# Substitutions in an antibody Fv directed at thioredoxin

The target is thioredoxin from Pseudomonadota: MTDPRFTPVTEATFAERVLQARQPVLVKFEADWCGPCKVMAPVLGEIAEEYGPELTVATVDIDQNASLPHRYGVRGVPTMLLFKDGQVVGQKVGVTPKADVVAMLEETLRA

The starting Fv, numbered sequentially along each chain, is: VH: QVQLVQSGAEVKKPGSSVKVSCKASGGSFNNYRIHWVRQAPGQGLEWMGEILPIFGTTDYNQRFKGRVTITADESTSTAYMELSSLRSEDTAVYYCARIPLGDDIGLTVIWGQGTLVTVSS VL: DIVMTQTPLSLSVTPGQPASISCRSSQSVLYSGGISYLHWYLQKPGQSPQLLIYEASNRASGVPDRFSGSGSGTDFTLKISRVEAEDVGVYYCMQDLKLPHTFGQGTKLEIK

Modelled complex:
């Protein structure tokens, strides 16, 4: 279901909402069948609240948007890719402690 | 413009190893796939494997049965392909290619100039 | 392995005439999102390969519009609407849906 803290993104909206975004975008690749994706959702929800307008947290359903994981080399879910100025600047694969995601974000936002 | 510059031609004996380098001048590897492809004399193209440096992950053509190792060094924007236990049929030109991740607007693929590896018995 | 079969293997074309190259895969290269992971490369004499067409029908950056790709699933075609002298070389189709990635055996295009 939709979480108002997350921006759903599709193949059709990816360029506008991720590549052309003015703020960094943390994109979570996920699927309905992915149990570990549910473990990461509350972690990313907290991050979305804490960073407010300086970060967008987006979601991509890999079953409905198959070209995106292929083009970005995403092999499993959950995978988080951090975008800044249209470029991948960081990644986390699998369930990741909040502190590790925050550390990656701080390196990008402080740069 | 970005160019991929590969290391020079090599002559090797059967049973030895070769390590070919591929350096991106004026660019980086972080938002790219790096493929290795070879071409034996008078033959077609054969995919050997790839690395995705942002993930540090590799995939190999199992035809080589673990003889291929692909690595990348982000600090020097250089990828490496090492082929071990060389045989005469490994005589080929070895190419690297850089392919953008996620480019939805016009795909640009850049190839290295190729490296001739000759395995002579 | 997915076998890519090209026809013809050799093609002689009068300048200004069209050319057509077929590529057939032994398994579908169509992903569930409707994209065929089928690409066309040209290797000009003495040069490294260069991408012409990606995902069956999209022209790579800088590729003239006389090149077009079509097809889906297992059957693909590369067309050159009007062959020019610089089009000489070997054309390869390639799939990257499944490992290992595989190329067709190549089609050599020559000018009559």
């Amino acid at each position: 279901m939709t979480d108002p803290r997350f921006t759903p993104v599709t193949e059709a909206t990816f360029a506008e909402r991720v590549l052309q975004a003015r703020q960094p975008v943390l994109v979570k690749f996920e699927a309905d069948w992915c149990g570990p994706c549910k473990v990461m959702a509350p972690v990313l929800g907290e991050i979305a609240e804490e960073y407010g307008p300086e970060l967008t947290v987006a979601t991509v359903d890999i079953d409905q948007n198959a070209s995106l994981p292929h083009r970005y080399g995403v092999r499993g879910v959950p995978t988080m890719l951090l975008f800044k100025d249209g470029q991948v600047v960081g990644q986390k694969v699998g369930v990741t402690p909040k502190a590790d995601v925050v550390a990656m974000l701080e390196e990008t936002l402080r740069a | 413009q970005v160019q991929l510059v590969q290391s020079g031609a090599e002559v090797k004996k059967p049973g030895s190893s070769v390590k070919v380098s591929c350096k991106a001048s004026g660019g980086s590897f972080n938002n790219y796939r790096i493929h290795w492809v070879r071409q034996a004399p008078g033959q077609g193209l054969e995919w050997m494997g790839e690395i995705l440096p942002i993930f540090g992950t590799t995939d190999y053509n199992q035809r080589f049965k673990g003889r291929v190792t692909i690595t990348a060094d982000e600090s020097t924007s250089t990828a490496y392909m090492e082929l071990s236990s060389l045989r005469s049929e490994d005589t080929a030109v070895y190419y690297c290619a850089r392919i953008p991740l996620g480019d939805d607007i016009g795909l640009t693929v850049i190839w290295g100039q190729g490296t001739l590896v000759t395995v002579s018995s | 392995d997915i076998v890519m079969t090209q026809t013809p293997l050799s093609l002689s074309v009068t300048p200004g005439q069209p050319a057509s190259i077929s590529c057939r895969s032994s398994q579908s290269v169509l992903y569930s999102g409707g994209i065929s992971y089928l690409h066309w490369y040209l290797q000009k004499p003495g040069q490294s390969p260069q991408l012409l067409i990606y995902e069956a029908s999209n022209r790579a950056s800088g590729v003239p519009d006389r090149f077009s790709g079509s097809g889906s699933g297992t059957d693909f075609t590369l067309k050159i609407s009007r062959v020019e002298a610089e089009d000489v070389g070997v054309y390869y189709c390639m799939q990257d849906l499944k490992l290992p990635h595989t190329f067709g055996q190549g089609t050599k295009l020559e000018i009559k």

Structures and outcomes alike are computed rather than measured, with each effect drawn from a comparison of predicted interfaces.

## Candidate 1: VH N31T and E50Q, VL S32H and Y37L

VH Asn31 rests against target Gln87 and Val88 and hydrogen-bonds to the Val88 backbone, while VL Tyr37 lies on target His70. VH Glu50 and VL Ser32 only graze target Arg75 and Ala66, respectively.

Together, these substitutions greatly weaken predicted affinity, and the starting design remains the incumbent. No reliable binding pose emerges. Disturbing Asn31 or Tyr37 is a plausible cause, but the four effects cannot be separated.

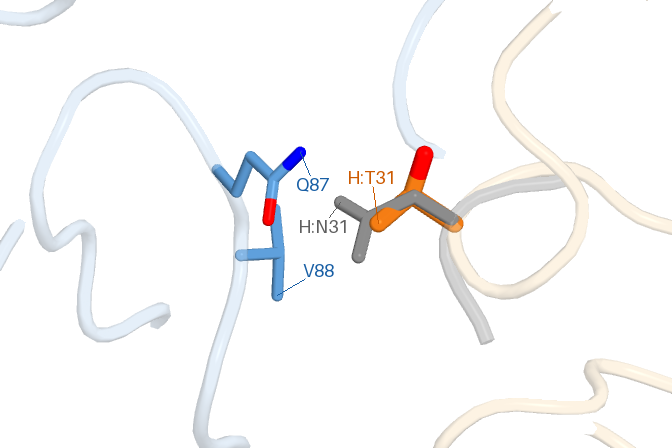
VH N31T beside target Gln87 and Val88, with the old side chain gray, the new one orange and the target residues blue. Only one of the repeated predictions is pictured each time, with dashes for its possible hydrogen bonds; only those that persist from model to model count as bonds in the text.

## Candidate 2: VH F29L, VL G33D, I35V and L97F

VH Phe29, VL Gly33 and VL Leu97 have no consistent contact with the target, and VL Ile35 merely brushes target Ser67.

The set is a predicted gain for binding, and all four substitutions are carried forward. VL Asp33 meets target Ser67 and forms a salt bridge with Arg71, which also gains a hydrogen bond to VL Tyr37. VL Val35 and Phe97 skim target Arg71 and His70, respectively, while VH Leu29 stays clear. The new charge pair is the likeliest contributor, though it is not tested alone.

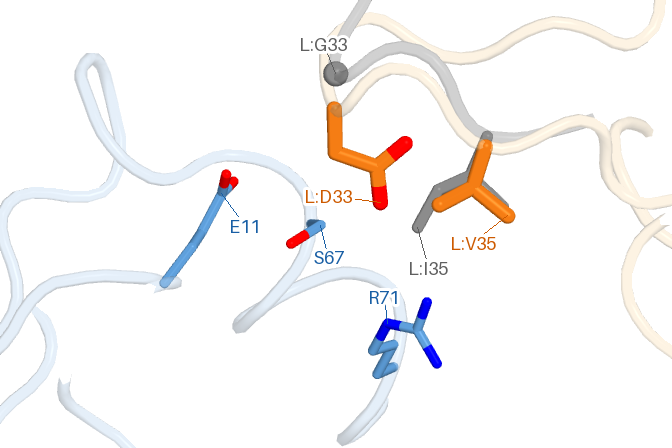
VL G33D and I35V near target Glu11, Ser67 and Arg71, with the old binder laid onto the new pose.

## Candidate 3: VL S36N

VL Ser36, in CDR-L1, makes no lasting contact with the target.

Here S36N keeps predicted binding about steady, and the incumbent stays. Asparagine does not engage the target either, which probably explains the tolerance. A hydrogen bond appears between the VH Thr58 backbone and target Arg75, without evident benefit.

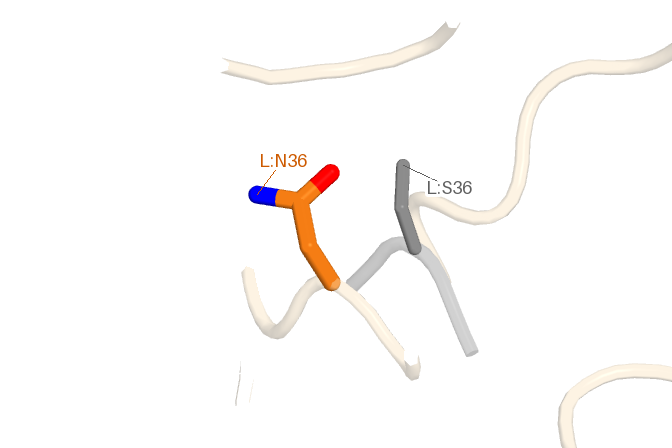
VL S36N, with no target residue close enough to be drawn.

## Candidate 4: VL Y31N, S32K, D33L and Y37L

VL Tyr31 covers target Ala66, Ser67 and His70, and VL Ser32 grazes Ala66. VL Asp33 contacts target Ser67 and pairs with Arg71, while VL Tyr37 touches His70 and hydrogen-bonds to Arg71.

The computed binding outlook is strongly negative, so the set is dropped. VL Asn31, Lys32 and Leu37 hold no steady contact, and VL Leu33 only brushes target Glu11 and Ser67. The salt bridge from VL Glu55 to target Arg71 also disappears. Removing two rings and a carboxylate appears to release CDR-L1 from the target helix.

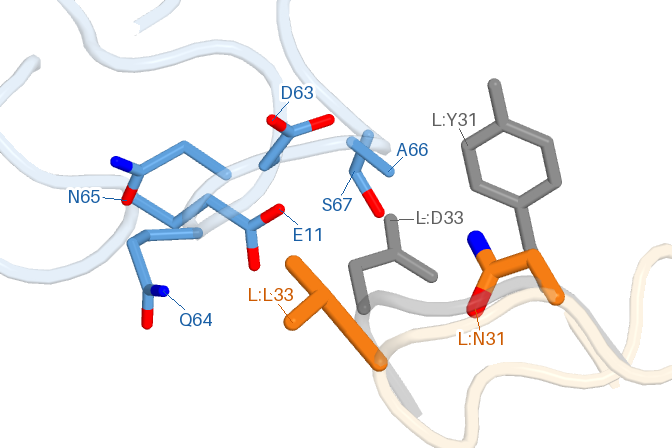
VL D33L and Y31N near target Glu11 and Asp63 through Ser67, with the old binder laid onto the new pose.

## Candidate 5: VH R33Y, F55H and G102F, VL V35Q

VH Arg33 hydrogen-bonds to the backbone of target His70 and Arg71, and VH Gly102 bonds backbone to backbone with Arg71. VH Phe55 sits on target Thr79, Leu81, Gln91 and Val93. VL Val35 just reaches target Arg71.

The combination sharply weakens modelled affinity and leaves the incumbent in place. With no dependable pose, the cause is uncertain. Tyrosine may fail to reproduce arginine's bonds, histidine may be too polar for the strand surface, and phenylalanine may crowd the space around glycine.

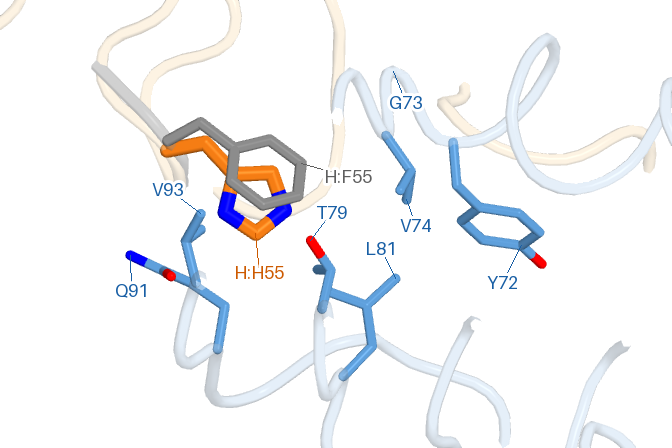
VH F55H among target Thr79, Leu81, Gln91 and Val93, with the variant laid onto the earlier pose.

## Candidate 6: VH F55T

This substitution alters only the CDR-H2 ring that spans target Thr79, Leu81, Gln91 and Val93.

F55T is a large predicted loss for binding, and phenylalanine is retained. The Fv can no longer be placed with confidence. Short, polar threonine probably cannot cover this largely nonpolar patch, which suggests that the ring is an anchor.

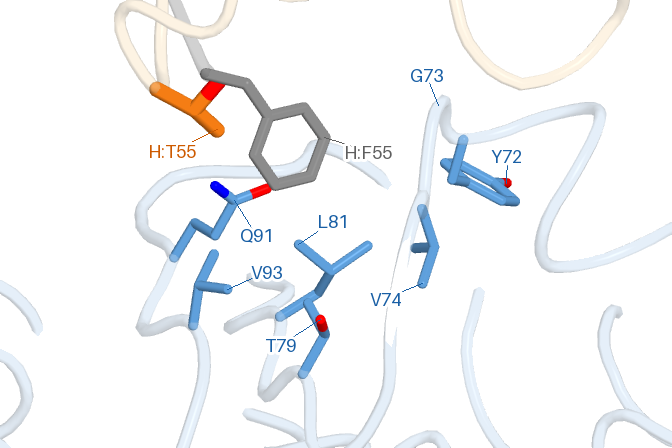
VH F55T with target Gly73, Thr79, Leu81, Gln91 and Val93.

## Candidate 7: VH R33L, VL D33N

Both original residues engage target Arg71. VH Arg33 bonds to its backbone and that of His70, while VL Asp33 pairs with its side chain and touches target Ser67.

Here the pair lowers expected binding steeply and is not kept. No trustworthy pose results. Leucine's side chain cannot donate hydrogen bonds and asparagine has no charge, so either substitution could loosen the hold on the helix.

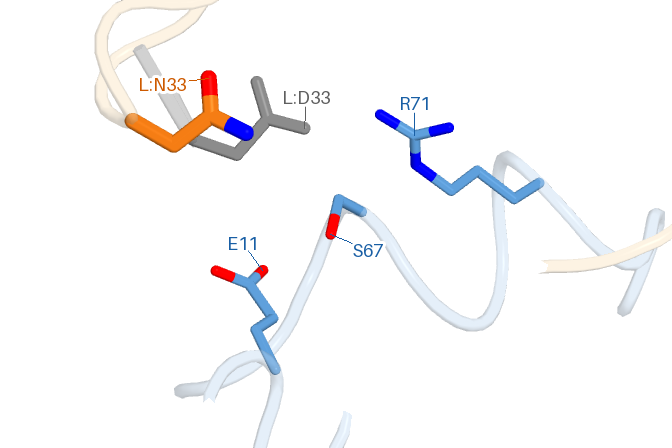
VL D33N near target Glu11, Ser67 and Arg71, with the variant laid onto the earlier pose.

## Candidate 8: VH G102E, VL Y31S

VH Gly102, in CDR-H3, shares a backbone hydrogen bond with target Arg71. VL Tyr31 lies across target Ala66, Ser67 and His70.

The predicted outlook for binding is much poorer, and the incumbent stands. The pose is too uncertain to interpret. Glutamate might obstruct the close approach that glycine allows, or serine might supply too little packing surface.

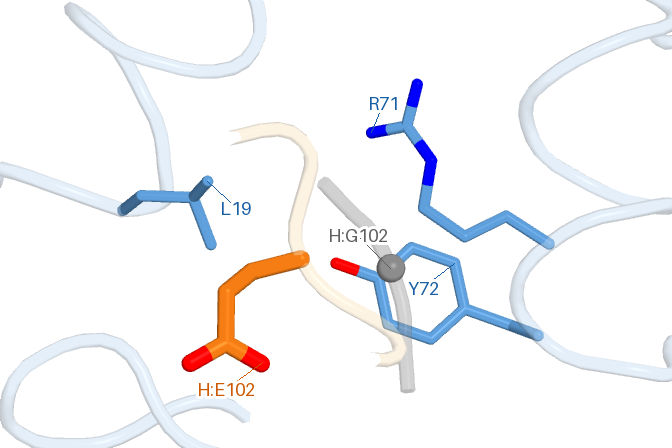
VH G102E near target Leu19, Arg71 and Tyr72.

## Candidate 9: VH N31H, R33Y and I54L, VL Y37Q

On the target's strand, VH Asn31 contacts Gln87 and Val88, while VH Ile54 leans on Val88 and Gln91 and bonds to Gln91 through its own backbone. On the target's helix, VH Arg33 and VL Tyr37 both engage His70 and Arg71.

These substitutions severely weaken computed affinity and are discarded. No convincing complex is predicted, perhaps because strand and helix contacts are disturbed at once.

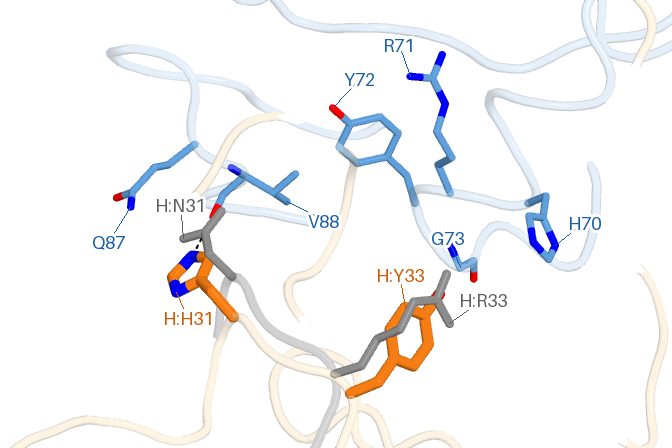
VH R33Y and N31H with target His70 through Gly73, Gln87 and Val88.

## Candidate 10: VH R33Q, F55L and D59T, VL D33N

VH Asp59 and VL Asp33 form salt bridges with target Arg75 and Arg71, respectively. VH Arg33 holds the target backbone at His70 and Arg71, and VH Phe55 covers the patch around target Leu81.

The set is a heavy loss for modelled binding, so the incumbent is unchanged. No pose is well defined. Removing three charges and a ring plausibly costs both polar pairing and packing, in unknown proportions.

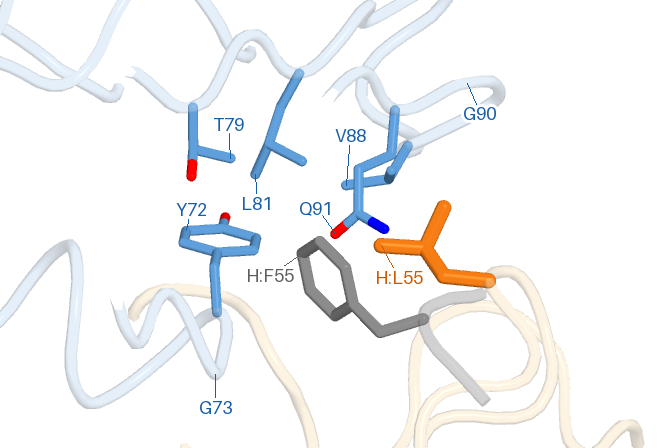
VH F55L among target Thr79, Leu81, Val88 and Gln91.

## Candidate 11: VL Y37F

VL Tyr37 rests on target His70 and hydrogen-bonds to Arg71. Phenylalanine differs only in lacking the hydroxyl.

Here Y37F raises predicted binding and joins the incumbent. The ring gives up its hydrogen bond but now fits against target Ser67, His70 and Arg71. VL Tyr31 gains a hydrogen bond to target His70, and VL Ser32 gains one to the target Asp63 backbone. VH Phe55 reaches target Gly73, although VH Gly102 loses its bond to Arg71. Without the hydroxyl, the ring and its loop may settle more closely against the helix.

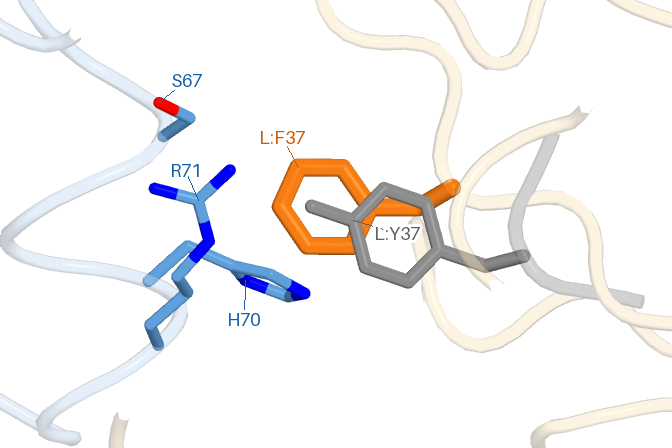
VL Y37F beside target Ser67, His70 and Arg71.

## Candidate 12: VL D33N and V35L

In the new incumbent, VL Asp33 no longer pairs with target Arg71. It contacts target Glu11, Asn65 and Ser67, and hydrogen-bonds to the Ser67 side chain and the backbone of Ala66 and Ser67. VL Val35 touches target Glu11 and Ser67.

The modelled binding outlook is sharply negative, and neither substitution is kept. VL Asn33 retains only target Glu11, and VL Leu35 disengages. VL Tyr31 trades target His70 for a bond to the Ala66 backbone, while VL Ser32 loses its bond to target Asp63. A carboxylate probably accepts hydrogen bonds at the start of this helix better than an amide does, although the larger leucine may also displace the loop.

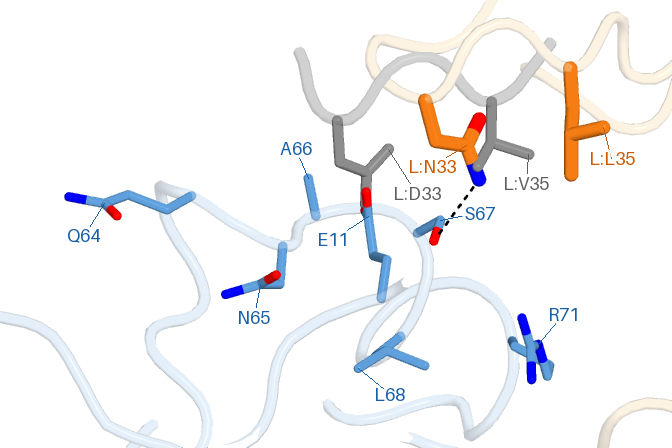
VL D33N and V35L near target Glu11, Asn65, Ala66, Ser67 and Arg71.

## Candidate 13: VL Y31T

VL Tyr31 spreads over target Ala66, Ser67 and His70 and hydrogen-bonds to His70.

Y31T improves predicted affinity for the target and is carried forward. Threonine touches only Ala66, and VL Asp33 and Val35 lose contact with target Glu11. Meanwhile VH Gly102 recovers its backbone bond to target Arg71, and VH Asp103 settles against that arginine in a salt bridge. The benefit seems indirect: a smaller residue may let CDR-H3 seat better and ease repulsion between VL Asp33 and target Glu11. Asparagine and serine are also small, but were tried here only alongside other substitutions.

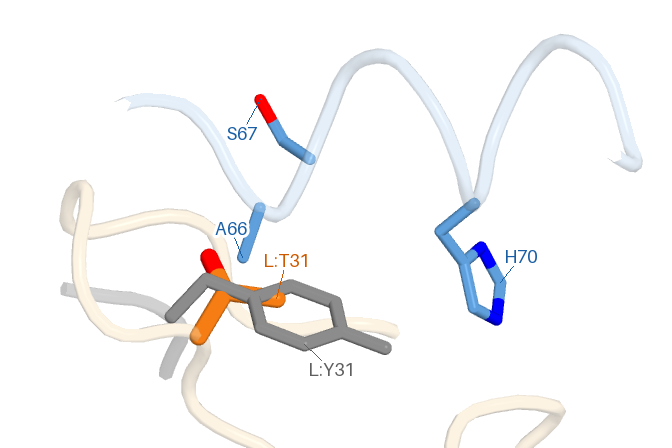
VL Y31T beside target Ala66, Ser67 and His70.

## Candidate 14: VH L52I and D103P

VH Leu52 lies against target Gly73, and VH Asp103 contacts target Arg71 through packing and a salt bridge.

The pair is a computed gain for binding and enters the incumbent. VH Pro103 forgoes the salt bridge and nestles against target Leu19, Arg71 and Tyr72, while VH Ile52 only grazes Tyr72 and Gly73. VH Phe55 exchanges target Val93 for Val88, and VH Ile54 loses its backbone bond to target Gln91. Proline's nonpolar ring and its stiffening of the loop could explain the gain, but isoleucine's share is unknown.

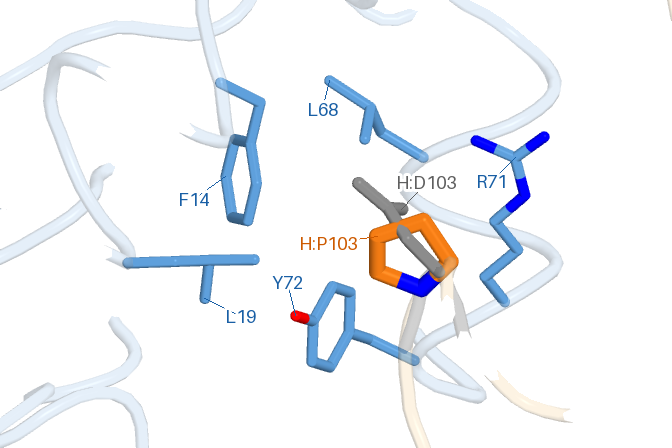
VH D103P among target Phe14, Leu19, Leu68, Arg71 and Tyr72.

## Candidate 15: VL V35D

VL Val35 rests on target Ser67.

Here V35D keeps expected binding roughly level, so valine stays. Aspartate preserves the contact, adding a hydrogen bond to Ser67 and a salt bridge with target Arg71. However, both it and VL Asp33 now lie near the negative charge of target Glu11. VL Thr31 swaps packing with target Ala66 for a bond to Ser67, and VH Pro103 loses contact with Arg71. Repulsion and lost packing probably offset the new bonds.

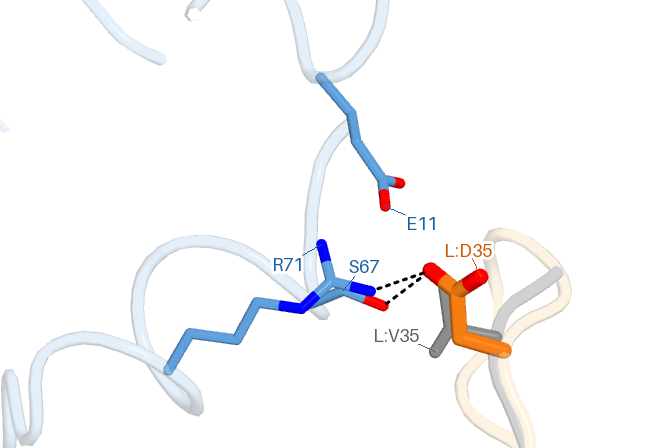
VL V35D near target Glu11, Ser67 and Arg71.

## The resulting Fv and what the predictions favor

The best design is candidate 14: VH: QVQLVQSGAEVKKPGSSVKVSCKASGGSLNNYRIHWVRQAPGQGLEWMGEIIPIFGTTDYNQRFKGRVTITADESTSTAYMELSSLRSEDTAVYYCARIPLGPDIGLTVIWGQGTLVTVSS VL: DIVMTQTPLSLSVTPGQPASISCRSSQSVLTSDGVSFLHWYLQKPGQSPQLLIYEASNRASGVPDRFSGSGSGTDFTLKISRVEAEDVGVYYCMQDFKLPHTFGQGTKLEIK

It carries VH F29L, L52I and D103P with VL Y31T, G33D, I35V, Y37F and L97F. Its interface is modelled with confidence, and its predicted binding is far better than that of the starting Fv.

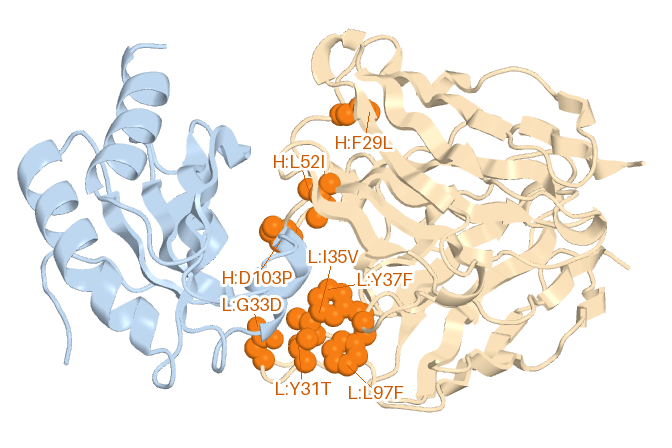
The whole final complex, with the target pale blue, the binder pale orange and the side chains that differ from the start as orange spheres.

The predictions favor a binder that grips both the target helix from Ala66 to Tyr72 and the neighboring strands. At the start of the helix, they favor a hydrogen-bonding aspartate at VL 33, a compact threonine at VL 31, and phenylalanine over tyrosine at VL 37. Farther along, VH Arg33 and Gly102 bond to the target backbone, VL Glu55 pairs with target Arg71, and nonpolar VH Leu101 and Pro103 cover target Tyr72.

On the strands, the clearest preference is for a large nonpolar ring at VH 55, over target Leu81, Val88 and Gln91. VH Ile54 adds packing at Val88, and VH Asn31 supplies hydrogen bonds to target Gln87 and Val88. Acidic VH Asp59 meets target Arg75 in the loop after the helix.

The predictions disfavor threonine at VH 55 and give no reward for another acid near target Glu11. Every candidate that replaces VH Arg33, VH Gly102 or VL Asp33, or removes the ring at VL 37, also fares far worse. Those changes look best avoided, although each was tested only in combination with others.